Fitting a nanobody to the helices of an ANTAR response regulator

The site on this ANTAR domain-containing response regulator from Burkholderia mixed leucines and isoleucines with glutamines, glutamates and a short loop. A binder had to cover the hydrocarbon without stranding the polar groups beside it. All structures and outcomes here were computed, and remain plausible predictions untested by measurement.

Target sequence: MILAVRPDLLHLSIPWLEDDARPPLIAVTTYESPTILELMLRIDAQSAVTTPVRSFGLLSAMALACHQSRRHDEYRRRIAQLEQRVMSARTLQEAKTLLMQHNAISEEEAYQQIRSQAMERRISINQLAEQIMHAHALLKR

Starting nanobody: EVQLVESGGGLVQTGDSLRLSCAASGSISSFAAMAWFRQAPGKQRELVARVFGESNTAYADFAKVRFTISRDTAKQTVYLQMSSLRPEDTAVYYCAVFELLDAYWGQGTQVTVSS

Modelled complex:
């Protein structure tokens, strides 16, 4: 997406500009002022070019915007994967603690019981832990 | 499905020994916990002892010295060896198997200890 950045943009609220799903933004400006630079940073522009637009200037800005966008998407995917692993680890720990209390067994014994049943049911340990916690929550109502 | 049958109960005198057996029909995972509980008339059912795997045991405080739980995995049988029996040990003794949130119970066997 290519957006002309002018001083009058300071007075506008543009909700779609803050949308995480928006395409990479390339700012275009004829103004060289601290106010315009601050505005470009505030709208989180991926790259910028000045007018008159030269072919290499635009090509370079597009390449940098795409590179930065791909790197940002990679970091977002890695963060989501780590968050999922943390949540799965919490659920497994909760299921072990529940079985330790319910069956008067150790943490290792609870883990082995979950692992054995997950293999028999041909599902992952984390999936079974989720099923255990869901079943327990239904009993509490 | 697992069915449990207790045996070995009966009437004994104070100071006697008694061995309870619990035979399982059906398949029991080696990672199931097997346990003995007891319930005296008018009292709540209480844990006596449990075994996990082949030899990992735990006991209630009253049972630690006088009672021994053991498991024969090949026979799918759990035993409770009771020694130095007292009148307060009079109860129905139940075998139980726990795996995840599932619990299976036997019908119970009466143990009566006379003065």

Numbering is sequential along each chain, rather than by an antibody scheme. Each step mutated the template, meaning the best nanobody so far, and was compared with it. Mutated residues are always the nanobody's, and the residues they touched are the target's.

The first step was S29→T + R50→Q. S29 in CDR1 grazed target S116, and R50 in CDR2 formed a salt bridge with E109. The pair was predicted to hurt binding and was dropped. No reliable pose emerged, but glutamine lacks arginine's reach and charge, which may have mattered.

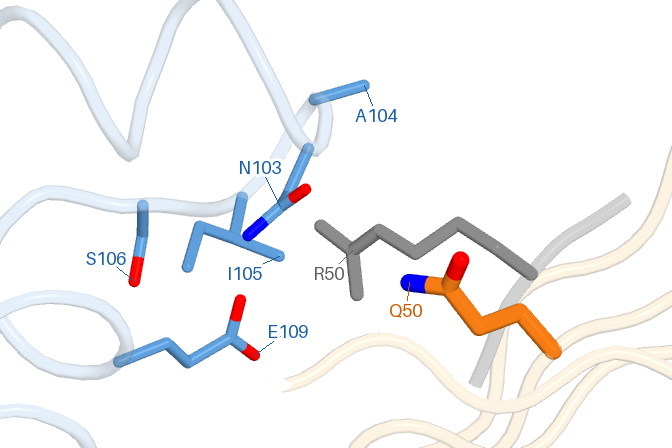
R50→Q near target N103, I105 and E109, with the old side chain gray, the new one orange and target residues blue. Each close-up shows one of several predicted models, with close polar atoms joined by dashes; a bond that most other predictions lack is treated as absent in the text.

S29→T + R50→T altered the same contacts with target S116 and E109. The model placed this variant below the template. Its pose was uncertain, and because both steps shared T29, neither isolated the effect of losing arginine.

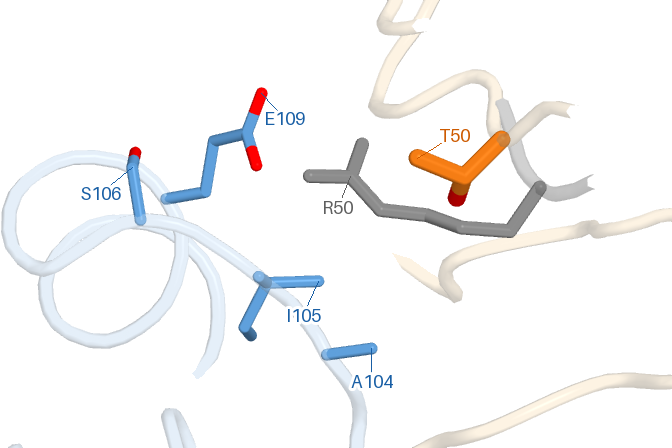
R50→T near target A104, I105 and E109.

Next came F31→H + A32→K + L101→F. In CDR1, F31 lay against target Q112 and S116, and A32 brushed Q113. L101 in CDR3 nestled among target L98, H102, I132, A135 and H136. Looser binding was expected. With no dependable pose, crowding by lysine or the new phenylalanine was only a guess.

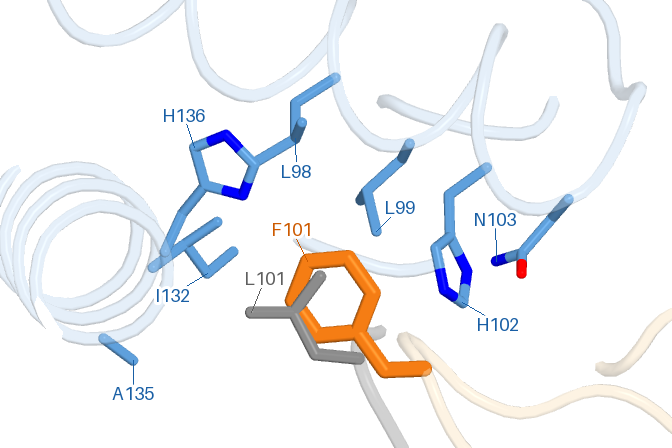
L101→F among target L98, H102, I132 and H136.

F31→V + F98→P changed two residues whose backbones hydrogen-bonded to target Q113, with F98 also resting on N103. The mutations were predicted to weaken binding. No clear pose resulted, although proline restricts the backbone and could have distorted CDR3.

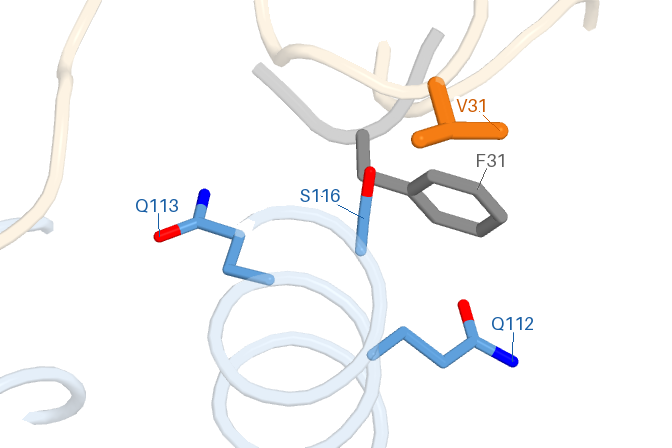
F31→V beside target Q112, Q113 and S116.

In N56→S + E99→I, the CDR2 asparagine had hydrogen-bonded to target E109, while the CDR3 glutamate lay along Q113 and Q117 and hydrogen-bonded to the latter. This design ranked above the template in the model and replaced it. S56 kept the bond to E109, and I99 simply leaned on Q117. Covering that glutamine with hydrocarbon may have cost less than partly stripping water from a carboxylate, though serine could share the credit.

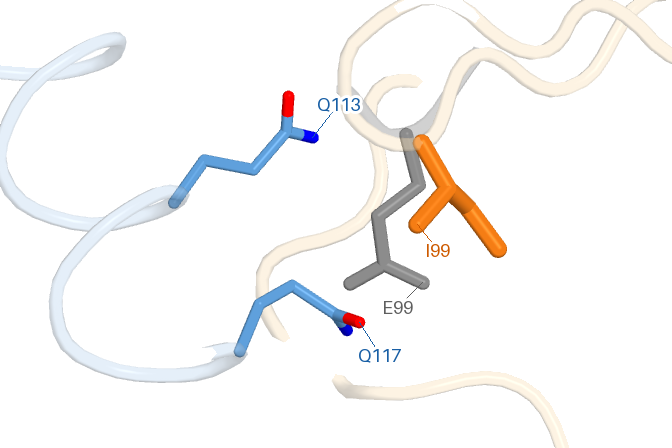
E99→I beside target Q113 and Q117.

S29→T + A33→I + F52→V followed. By now S29 hydrogen-bonded to target S116 and F52 spread across E109, Q112 and Q113, while A33 scarcely reached I105 and Q113. Tighter binding was predicted, and all three mutations were carried forward. T29 added packing to its hydrogen bond, I33 reached N103 and I105, and V52 touched only E109. Moving bulk from position 52 to 33 plausibly improved the fit against the target's loop. Meanwhile, nanobody F98 left N103, and R50 lost both its contact with I105 and its salt bridge, so that ion pair appeared dispensable.

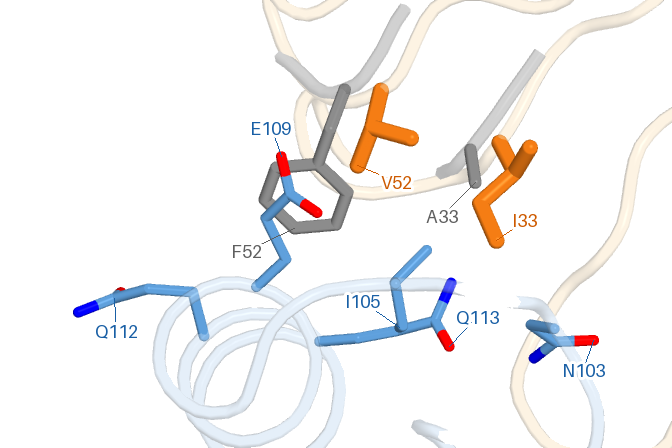
F52→V and A33→I near target N103, I105, E109 and Q113.

I33→Y + I99→E replaced the isoleucines resting on target N103 and I105 and on Q117, respectively. The pair was predicted to harm binding severely. The model found no convincing pose, but tyrosine may have been too large for the loop, and glutamate restored a charge beside Q117.

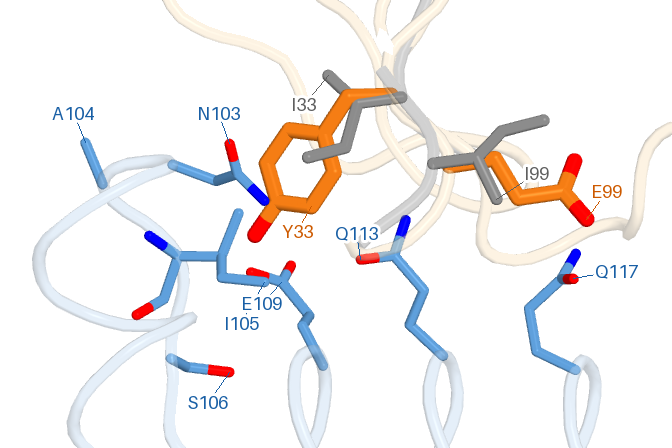
I33→Y and I99→E, overlaid on the template's pose, near target N103, I105 and Q117.

F98→L + L101→G came next. F98 retained its backbone bond to target Q113, and L101 sat against target L98, L99, H102, I132 and H136. The computed result fell far below the template. No pose was trustworthy, though glycine would presumably have left that largely nonpolar pocket empty and made CDR3 floppier.

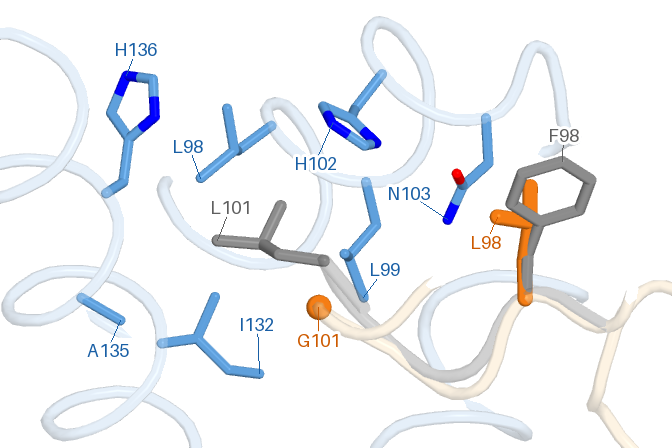
L101→G and F98→L, overlaid on the template's pose, near target L98, H102, N103 and I132.

F31→N + L100→F + L101→Y changed the residue over target Q112 and S116 and both CDR3 leucines. L100 touched target L99, Q113, I114, Q117, L128 and I132, and its backbone bonded to N103 and Q113, while L101 filled the neighboring pocket. Much looser binding was expected. The pose was unresolved, but two flat rings may have fitted poorly where branched side chains had sat.

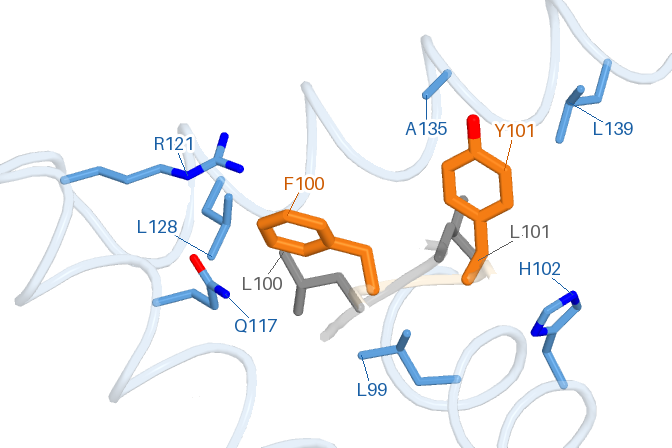
L100→F and L101→Y near target L99, H102, L128 and A135.

In I33→L + R50→D, the isoleucine had covered target N103 and I105, and the arginine now hydrogen-bonded to the backbone of A104. The mutations were predicted to impair binding greatly, and no firm pose emerged. Aspartate cannot donate a hydrogen bond to a backbone carbonyl, and leucine's different branching may also have mattered.

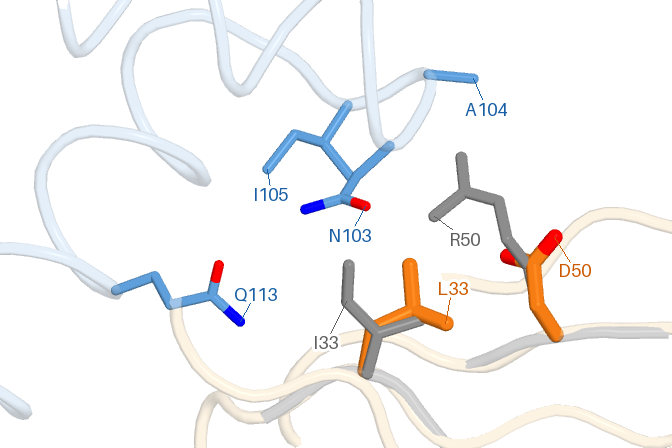
I33→L and R50→D, overlaid on the template's pose, beside target N103, A104 and I105.

S27→N + F31→T lay wholly in CDR1. S27 hydrogen-bonded to target E120, and F31 still covered Q112 and S116. The model put this variant ahead, and it became the template. N27 both bonded to E120 and lay against it. T31 kept the old contacts, including the backbone bond to Q113, and added packing on Q113 and a hydrogen bond to S116. Elsewhere, R50 gained a bond to the backbone of target N103, and V52 reached I105. A compact hydroxyl-bearing residue probably suited this polar helix face, although its contribution was not separated from asparagine's.

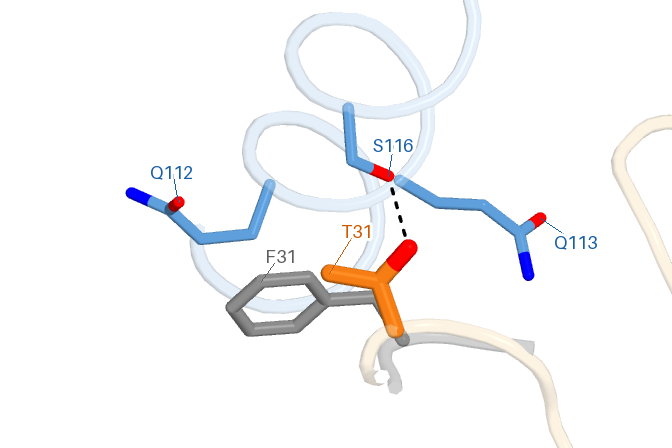
F31→T beside target Q112, Q113 and S116.

N27→S + T31→L + V52→F altered the residues on target E120, on Q112, Q113 and S116, and on I105 and E109, respectively. Far weaker binding was predicted. S27 made no lasting contact, L31 lacked the hydrogen bond to S116, and F52 traded I105 for Q112. R50 regained its salt bridge with E109 but released the backbone of N103. The ion pair apparently could not make up for a poorer fit along the helix and loop.

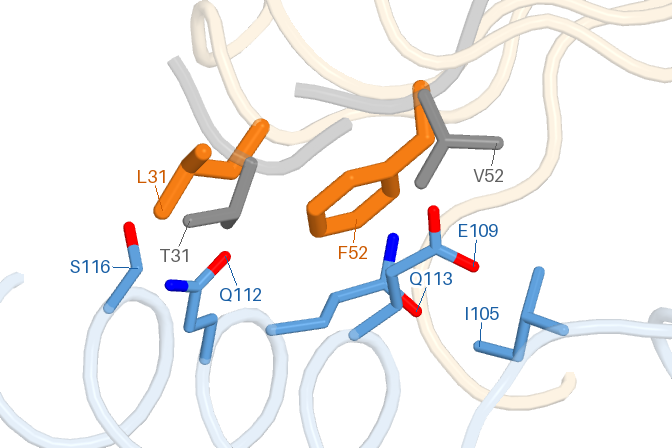
T31→L and V52→F near target I105, E109, Q112 and S116.

In I28→L + R50→L + L100→K, I28 had only grazed target Q117, but R50 held the backbones of N103 and A104, and L100 sat against I114, L128 and I132. The combination was predicted to damage binding badly. No credible pose was found. Leucine could not supply arginine's hydrogen bonds, and lysine likely brought charge into nonpolar surroundings.

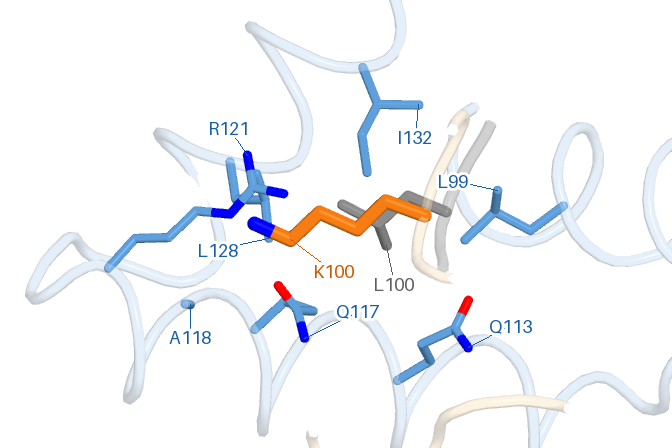
L100→K, overlaid on the template's pose, near target L99, R121, L128 and I132.

A32→T + S56→N changed a residue skimming target Q113 and another hydrogen-bonded to E109. The computed ranking was below the template's. Both contacts survived, so they did not explain the decline. However, R50 lost target N103 and V52 lost I105, suggesting that the larger side chains had nudged CDR2 away from the loop.

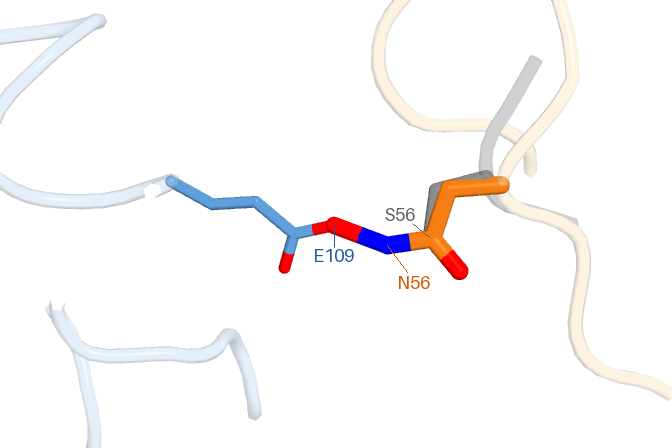
S56→N beside target E109.

R50→D + S56→A replaced the residues bonded to the target's N103 and A104 backbones and to E109. Much looser binding was expected, and the pose could not be established. Both hydrogen-bond donors were gone, and aspartate may also have repelled E109.

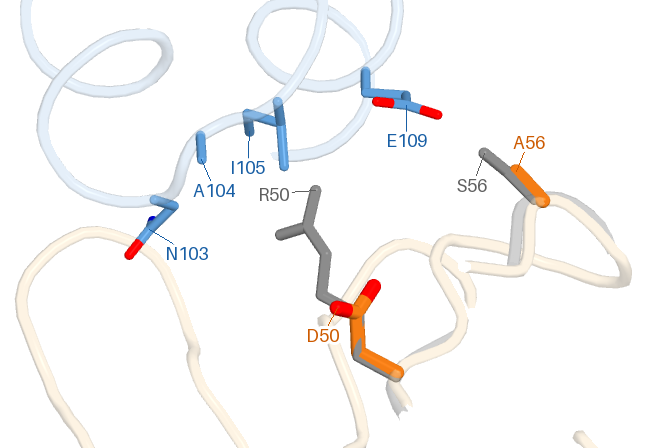
R50→D and S56→A, overlaid on the template's pose, near target N103, A104 and E109.

F98→T + L100→M + L101→N rewrote the CDR3 segment that bonded to target Q113 and covered target L98, L99, L128 and I132. It was predicted to reduce binding sharply. Without a reliable pose the cause stayed open, though polar asparagine seemed a poor substitute in a leucine's pocket.

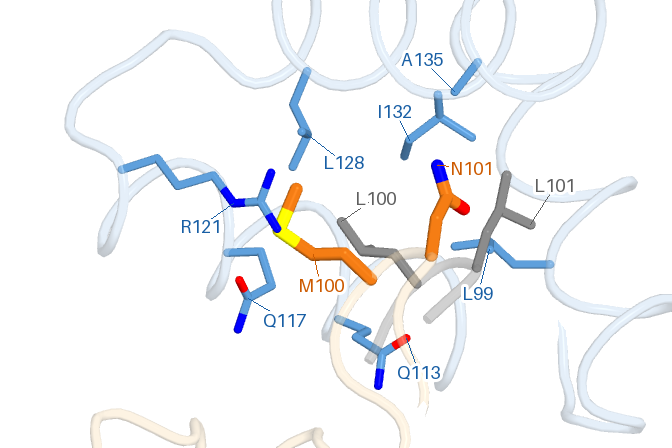
L100→M and L101→N, overlaid on the template's pose, near target L99, L128, I132 and A135.

I33→T + L100→D changed the residues against target N103 and I105 and against I114, L128 and I132. The model placed it far behind the template, with no settled pose. Threonine offered the loop less hydrocarbon, and burying aspartate would probably have been costly.

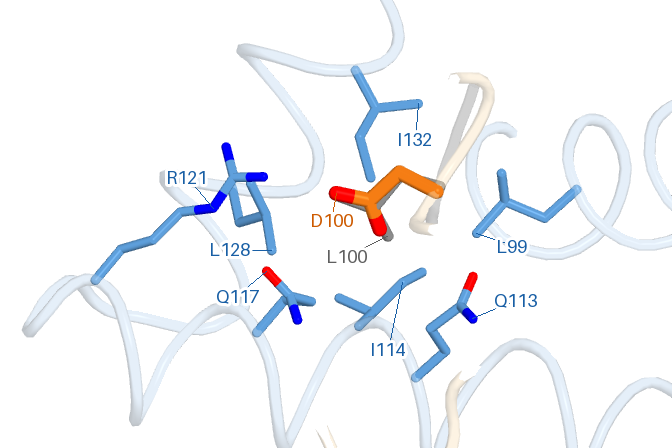
L100→D, overlaid on the template's pose, near target I114, R121, L128 and I132.

The best design overall carried S27→N + S29→T + F31→T + A33→I + F52→V + N56→S + E99→I. It was predicted to bind far better than the starting nanobody, although confidence in its interface was only moderate.

Final nanobody: EVQLVESGGGLVQTGDSLRLSCAASGNITSTAIMAWFRQAPGKQRELVARVVGESSTAYADFAKVRFTISRDTAKQTVYLQMSSLRPEDTAVYYCAVFILLDAYWGQGTQVTVSS

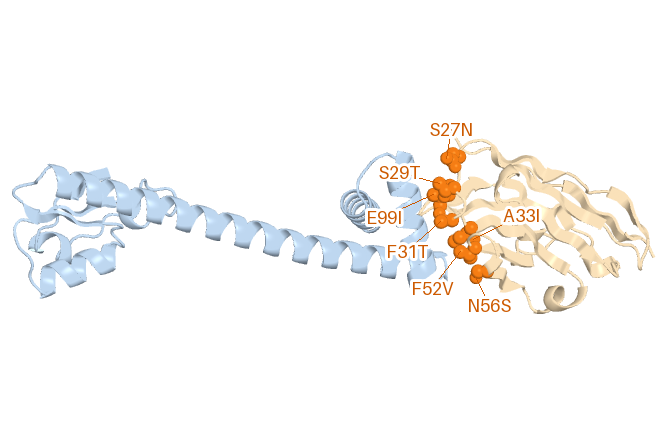
The final complex, with the target pale blue, the nanobody pale orange and side chains that differ from the start as orange spheres.

The predictions favored leucines at nanobody positions 100 and 101, set against target L98, L99, I114, L128 and I132, with CDR3 backbone bonds to N103 and Q113. They favored branched hydrocarbon at 33 and 52 against target I105, and at 99 against Q117. Along the polar helix, small hydrogen-bonding side chains fared best: nanobody N27 on target E120, T29 and T31 on S116, and S56 on E109. Arginine was preferred at 50, where it held the target loop's backbone without needing a salt bridge.

The same predictions argued against rings, charges, polar groups or glycine in place of the two leucines, against replacing R50 or F98, and against bulk at 31, 32 and 52. Because mutations always came in groups, these preferences describe combinations more securely than single residues.